# Fitting a nanobody to a DUF4258 domain-containing protein

The surface this nanobody covers on its target, a DUF4258 domain-containing protein, spans a helix, the loop after it and a neighbouring stretch of strands. It mixes hydrophobic side chains with charged and polar ones.

Target sequence: MRFTKHAEDKLKLLKEHGFNIPENFVEEVVRSPDFITYEKYGRKAAYRRLDDRLALRVIYEEVGNEIVVVTVMVVRRARYEKNSVR

Starting nanobody: EVQLQASGGGLVQAGGSLRLSCAASRSISDFLSMGWYRQAPGKQRELVASITDRGGTYYPDSVKGRFAISRDNAENTVYLQMNSLKPEDTAVYYCNTLASGGGLFWGQGTQVTVSS

Predicted structure:
Amino acid sequence: MRFTKHAEDKLKLLKEHGFNIPENFVEEVVRSPDFITYEKYGRKAAYRRLDDRLALRVIYEEVGNEIVVVTVMVVRRARYEKNSVR
Amino acid sequence: EVQLQASGGGLVQAGGSLRLSCAASRSISDFLSMGWYRQAPGKQRELVASITDRGGTYYPDSVKGRFAISRDNAENTVYLQMNSLKPEDTAVYYCNTLASGGGLFWGQGTQVTVSS
């Protein structure tokens, strides 16, 4: 599993904004998400709760036998969990 | 979309203080965090302060103890109090916000110039 430069830059930005998300945690989220959604261009989003309000959303692609993390973001759980449950 | 308006920059003598303001066009309680960055000529933009919606703050060592970020949800404004200013603090200062879903919004910069 590898990270694009954009994904690494997003992790640095998140850390600057108070969200310390190690790369090995991102890898764990992709391997064992709370749930997955399908995105444009054949990408997937893996979600993992962070606390009572927030979740990590990881956008990734499967290129051959390799998983490529495209970007990472923090989201509010109520917005995304509500959509995924339905 | 959000509009951010940074103000409060100016010319100040070393050892002086300035307070920067960043007003948002919508409620700042909607953002996960807000931050202040600076960029001096020929240098990369760098973080100087951030604050989360829960009030957690972060500062690099170069400004820790001298700069303080705060937020006022009622006024939709984030402040940067800069004390004990040094010439190396001279830069354009930018505020930004981090929204749920990864949206990152930047304000226009305000110039801070610290003379010796």

The target's helix carries E16 and H17, the loop carries F19, and one strand runs from M73 to R76. Numbering is sequential along each chain, with no antibody scheme applied.

All structures here are predicted, and every change in binding is a model's estimate rather than a measurement. Mutations are always in the nanobody, and each mutant is compared with the template, the best design so far.

## 1. Y58→F

Problem: What happens when Y58→F removes a hydroxyl from CDR2?

Solution: The mutant is expected to bind about as well as the template, which stays. Y58 only grazes the target's E16, while F58 rests against the target's G18. The hydroxyl seems to contribute little.

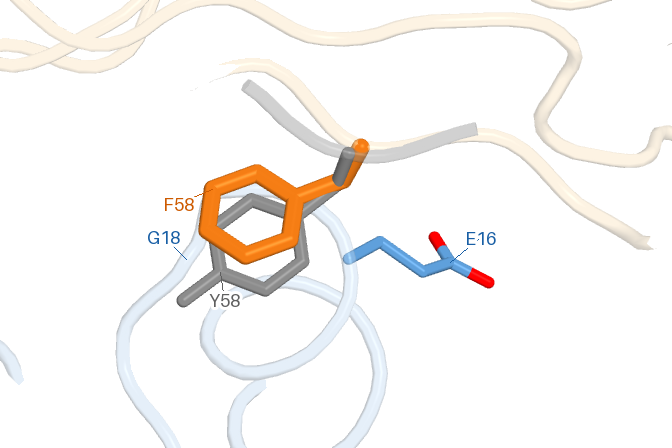
Y58→F near the target's E16 and G18, with the old side chain gray, the new one orange and target residues blue. Here and below, any dashes link polar atoms that lie close in one sampled model; some don't hold up in repeat predictions, and the text doesn't count them.

## 2. R54→G

Problem: How does R54→G, in CDR2, affect binding?

Solution: A weaker binder is expected, so the template keeps R54. This arginine forms salt bridges with the target's D51 and D52 and lies against its R53, despite their like charges. Glycine can supply none of this, a plausible cause of the decline, though the mutant's pose is too uncertain to inspect.

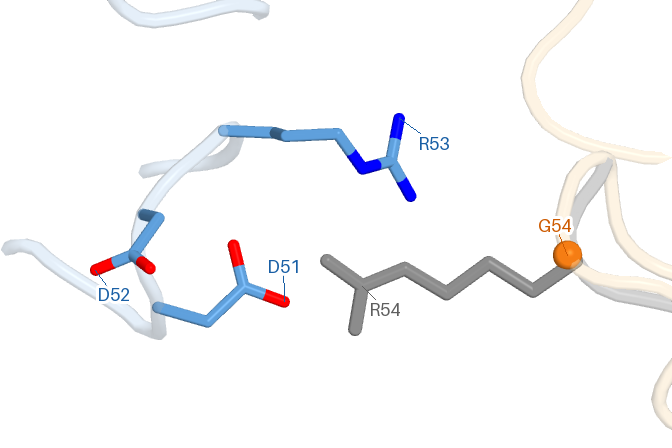
R54→G with the target's D51, D52 and R53.

## 3. S50→T + S100→M

Problem: What comes of S50→T + S100→M, which enlarges serines in CDR2 and CDR3?

Solution: This pair is expected to be a weaker binder and is dropped. In the template, S50 hydrogen-bonds to the backbone of the target's E16, and S100 to that of its R76. With no reliable model of the mutant complex, neither mutation can be singled out.

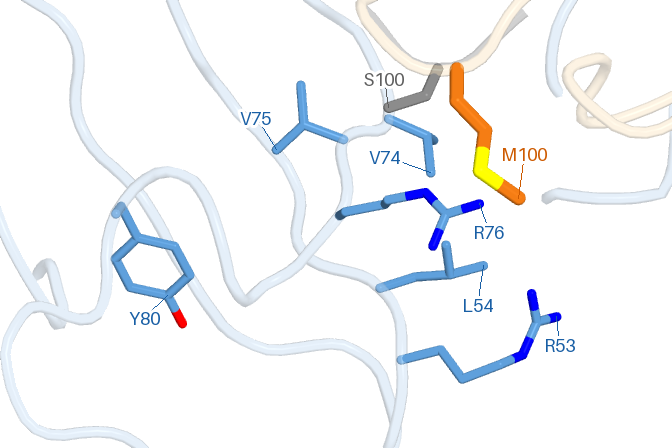
S100→M with the target's R53, L54, V74 to R76 and Y80.

## 4. S100→Y

Problem: What does S100→Y do in CDR3?

Solution: It is expected to make a far stronger binder, and this becomes the template. Y100 gives up serine's hydrogen bond and lies against the target's L54 and R76. Elsewhere, the nanobody's Y37 and S50 engage the target's H17 and its T52 meets F19, while its D53 loses a salt bridge to R76. The gain may owe as much to this resettling as to the ring.

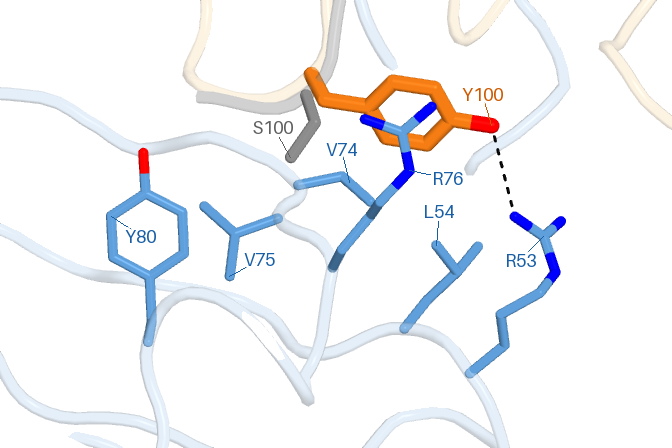
S100→Y with the target's R53, L54, V74 to R76 and Y80.

## 5. L32→G + G35→H

Problem: How does CDR1 respond to L32→G + G35→H?

Solution: We can expect a far weaker binder, and the template stands. L32 sits against the target's F19 and V74, and G35 lies at the edge of its H17. Losing hydrophobic contact or crowding the histidine could each hurt, but no dependable pose emerges to test either idea.

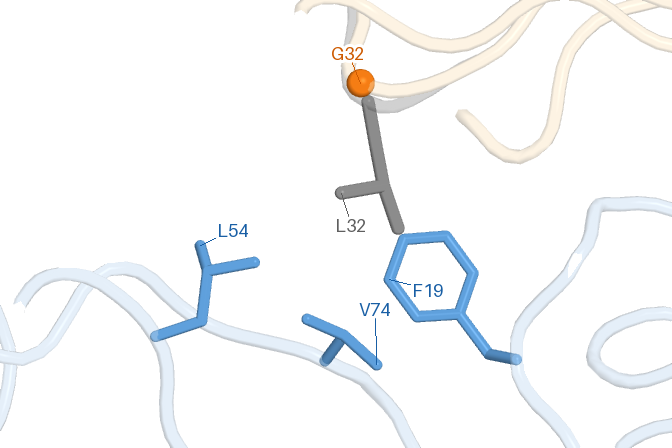
L32→G, laid onto the template's pose, with the target's F19, L54 and V74.

## 6. Y58→N + L104→E

Problem: What follows from Y58→N + L104→E, which puts polar side chains in CDR2 and CDR3?

Solution: The mutant is expected to be a stronger binder, and both mutations carry forward. N58 trades tyrosine's contact with the target's G18 for a hydrogen bond to the E16 backbone. E104 keeps leucine's contact with the target's L13 and adds a salt bridge to K10, which also bonds to the backbone of the nanobody's G102. Both new side chains find polar partners, so either could be responsible.

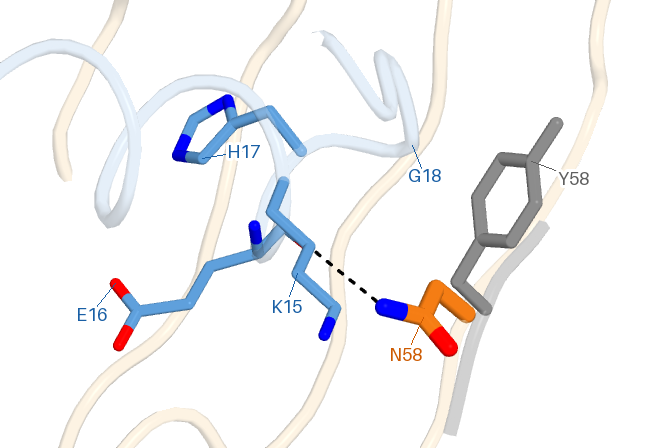
Y58→N with the target's K15, E16, H17 and G18.

## 7. S29→D

Problem: What is the effect of S29→D, a new negative charge in CDR1?

Solution: Binding is expected to be essentially unchanged, and the template keeps serine. S29 just brushes the target's R76, whereas D29 hydrogen-bonds to it through its own backbone. The new carboxylate forms no salt bridge, which may be why it makes so little difference.

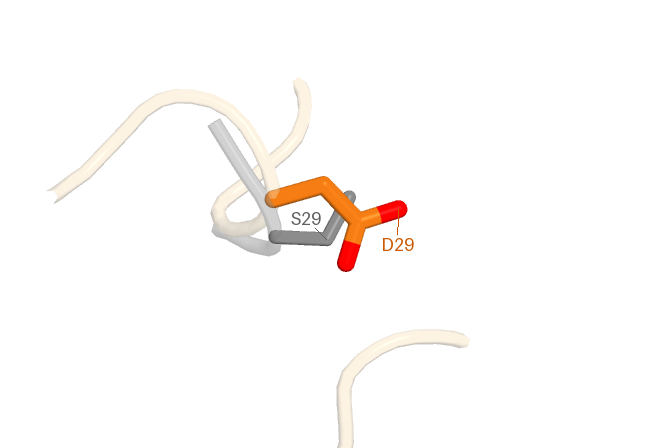
S29→D, with no target residue close enough to be drawn.

## 8. S33→G + G102→S

Problem: What if S33→G + G102→S removes a serine from CDR1 and adds one to CDR3?

Solution: The result is expected to be a far weaker binder and is set aside. G33 loses serine's hydrogen bond to the target's H17, and the nanobody's Y37 and S50 lose hold of that histidine too. S102 meets the target's M73, but glycine's backbone bond to K10 is gone. Either loss could matter.

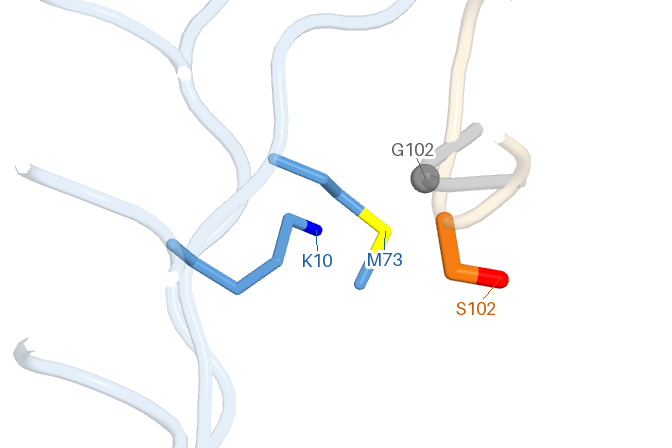
G102→S with the target's K10 and M73.

## 9. G35→R + L98→T

Problem: How does G35→R + L98→T, spanning CDR1 and CDR3, fare?

Solution: A far weaker binder is expected, leaving the template in place. L98 nestles against the target's L13, L14 and H17, a patch that the smaller, more polar threonine may cover poorly. Arginine may also be too large for glycine's spot near H17. Both ideas are tentative, since the mutant has no trustworthy pose.

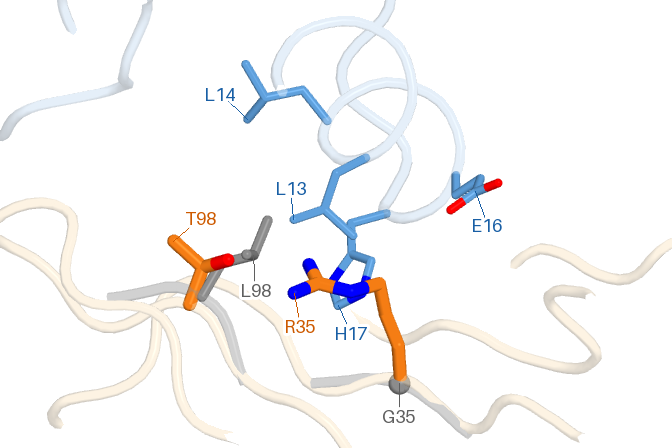
G35→R + L98→T, laid onto the template's pose, with the target's L13, L14, E16 and H17.

## 10. S33→K + D53→Q

Problem: What happens when S33→K + D53→Q makes CDR1 and CDR2 more positive?

Solution: This mutant is expected to be a much weaker binder and goes no further. K33 still touches the target's H17 but now bonds to its backbone, and Q53 loses aspartate's salt bridge to the target's R53. The nanobody shifts, gaining a salt bridge from its D30 to the target's R76 while its Y37 loses hydrogen bonds to E16 and H17. The long lysine may force that move, though it is not tested alone.

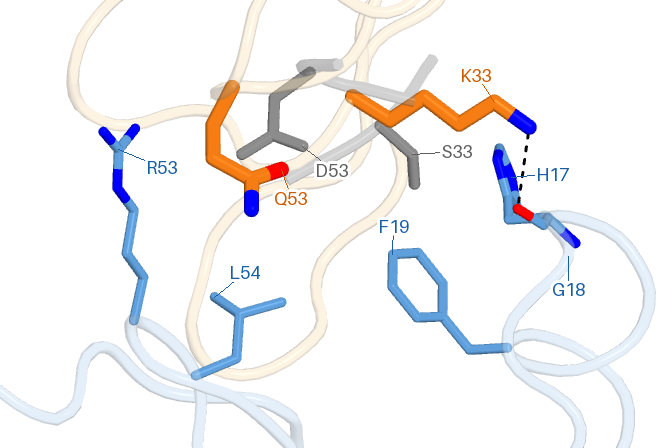
S33→K + D53→Q with the target's H17, G18, F19, R53 and L54.

## 11. S50→N + G101→P

Problem: What does S50→N + G101→P do to CDR2 and CDR3?

Solution: It is expected to produce a far weaker binder, so neither mutation is kept. N50 bonds to the backbone of the target's H17 instead of E16, and the nanobody's Y37 loses contact with H17. G101's backbone bond to the target's V74 also disappears. Proline lacks an amide hydrogen and stiffens a loop, which could explain that loss, but the mutations share the outcome.

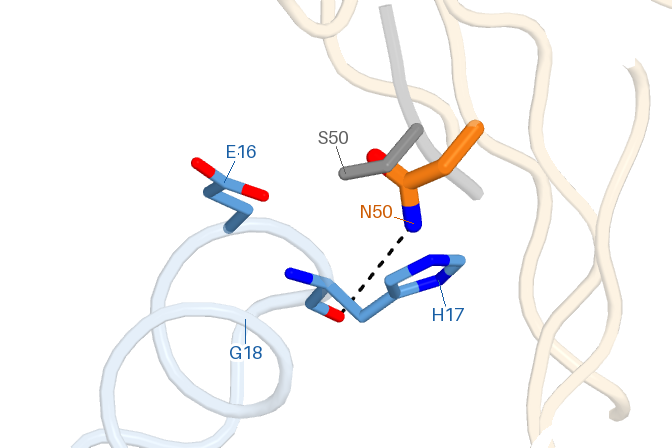
S50→N with the target's E16, H17 and G18.

## 12. D53→K

Problem: What does reversing a CDR2 charge with D53→K do?

Solution: The mutant is expected to be neither a stronger nor a weaker binder, and D53 stays. The salt bridge to the target's R53 is lost, and K53 sits near the like-charged R76. These contacts do not explain the even result, but the bridge appears dispensable.

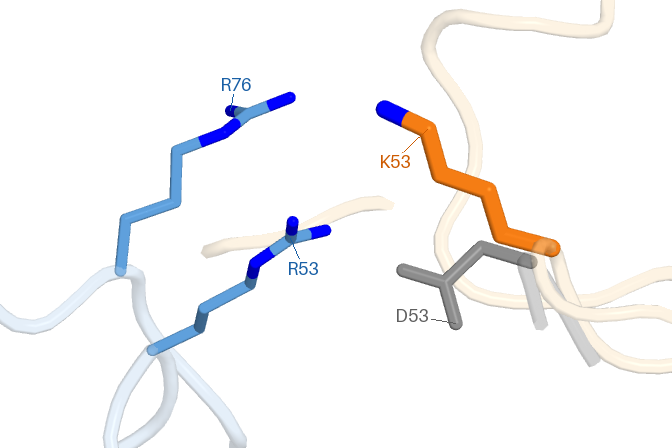
D53→K with the target's R53 and R76.

## 13. S33→G

Problem: What does S33→G do on its own in CDR1?

Solution: Alone, it is expected to give a weaker binder, and serine is retained. The hydrogen bond to the target's H17 vanishes, along with the contacts that the nanobody's Y37 and S50 make there. S33 thus seems to organise this site. Mutant 8 falls further, suggesting that G102→S adds a cost of its own in that pairing.

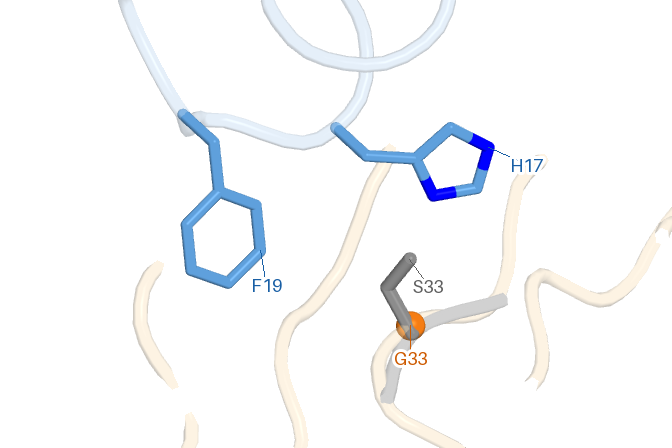
S33→G with the target's H17 and F19.

## 14. L32→F + S50→V

Problem: What comes of L32→F + S50→V, with larger hydrophobic side chains in CDR1 and CDR2?

Solution: The pair is expected to be a far weaker binder, and the template is unchanged. F32 keeps the target's V74 but touches L14 instead of F19. V50 still meets the target's H17 but loses serine's bond to the E16 backbone. Contacts from the nanobody's Y37, T52 and D53 also slip, so added bulk at either position may spoil the fit.

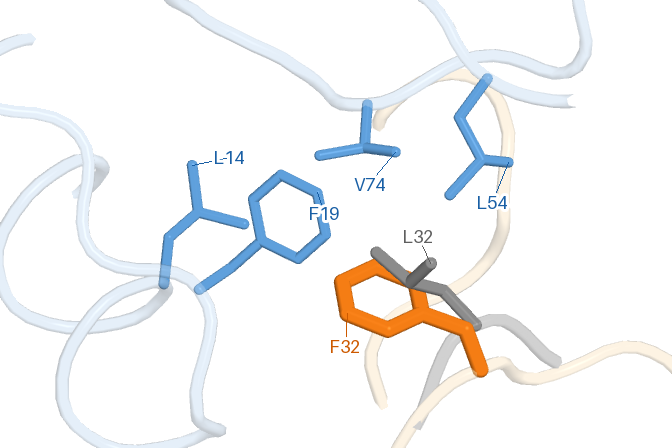
L32→F with the target's L14, F19, L54 and V74.

## 15. S50→A

Problem: What happens when S50→A takes a hydroxyl out of CDR2?

Solution: Expected binding holds about level, so the template keeps S50. Alanine stays against the target's H17 without the hydrogen bond to E16. Small size may matter more here than that bond, although the larger threonine, asparagine and valine are seen only alongside other mutations.

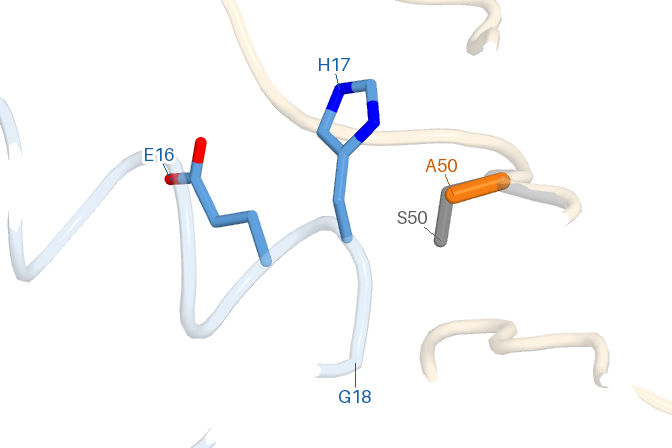
S50→A with the target's E16, H17 and G18.

## 16. Y100→L + G101→A

Problem: How do the neighbouring mutations Y100→L + G101→A affect CDR3?

Solution: The mutant is expected to be an equally good binder and is not adopted. L100 leaves the target's L54 but makes a backbone-to-backbone hydrogen bond with R76, while the nanobody's L32 picks up L54. Backbone bonds from position 101 to the target's V74 and from G102 to its K10 are lost. Gains and losses may cancel.

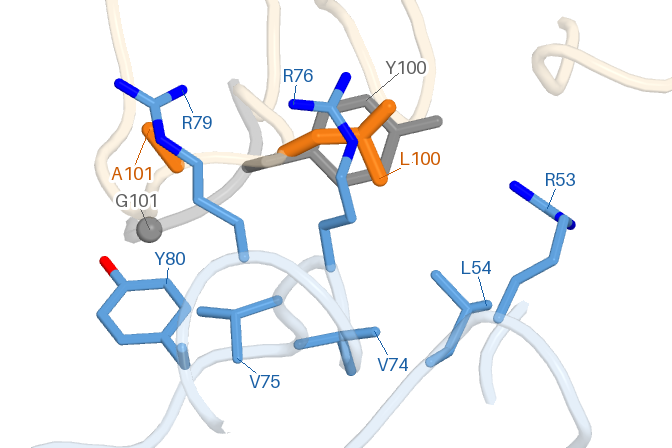
Y100→L + G101→A with the target's R53, L54, V74 to R76, R79 and Y80.

## 17. S29→D + Y100→A

Problem: What results from S29→D + Y100→A, in CDR1 and CDR3?

Solution: A stronger binder is expected, and it becomes the template. A100 lies against the target's R76 and bonds to it backbone to backbone. The backbones of the nanobody's D29 and F31 also bond to R76, and its L32 moves from the target's F19 toward V75 and R76. Because S29→D alone changes little, the gain probably comes from Y100→A or the combination, perhaps by letting both loops settle against the strand.

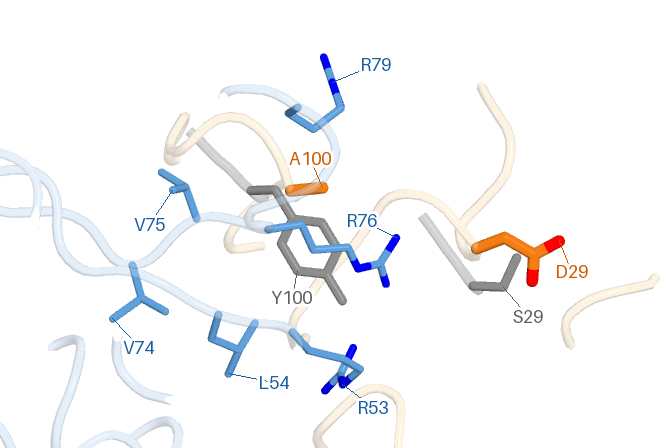
S29→D + Y100→A with the target's R53, L54, V74 to R76 and R79.

## What this target wants

The best design overall carries S29→D + Y58→N + S100→A + L104→E and is expected to be a far stronger binder than the starting nanobody.

Final nanobody: EVQLQASGGGLVQAGGSLRLSCAASRSIDDFLSMGWYRQAPGKQRELVASITDRGGTNYPDSVKGRFAISRDNAENTVYLQMNSLKPEDTAVYYCNTLAAGGGEFWGQGTQVTVSS

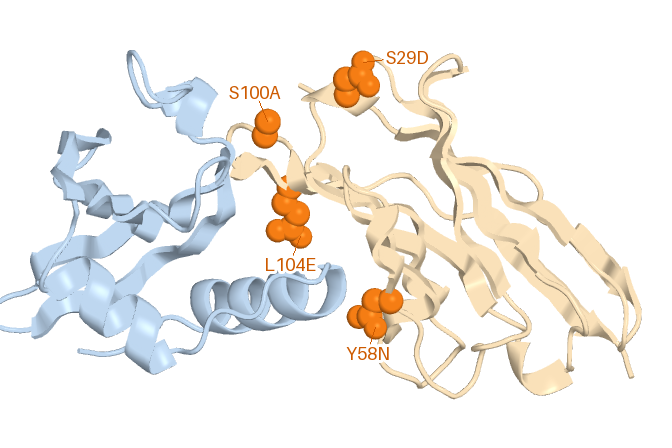
The final complex, with the target pale blue, the nanobody pale orange and side chains that differ from the start as orange spheres.

On the target's helix, the predictions favor surrounding E16 and H17 with hydrogen-bonding side chains: the nanobody's S33, Y37, N58 and N96. L98 supplies hydrophobic contact, and serine or alanine suits position 50. E104 is favored together with N58, although its salt bridge to the target's K10 is absent from the final model.

On the target's V74 to R76 strand, they favor leucine at nanobody position 32 and backbone hydrogen bonds to R76 from positions 29, 31 and 100. Alanine at 100, paired with D29, does best, so a large side chain is not required. In CDR2, arginine is preferred to glycine at 54, while 53 tolerates either charge.

The predictions argue against stripping the side chain from S33 or R54. On weaker evidence from paired mutations, they also discourage bulk at 33, 35 or 50, replacing L32 or L98, proline at 101 and serine at 102.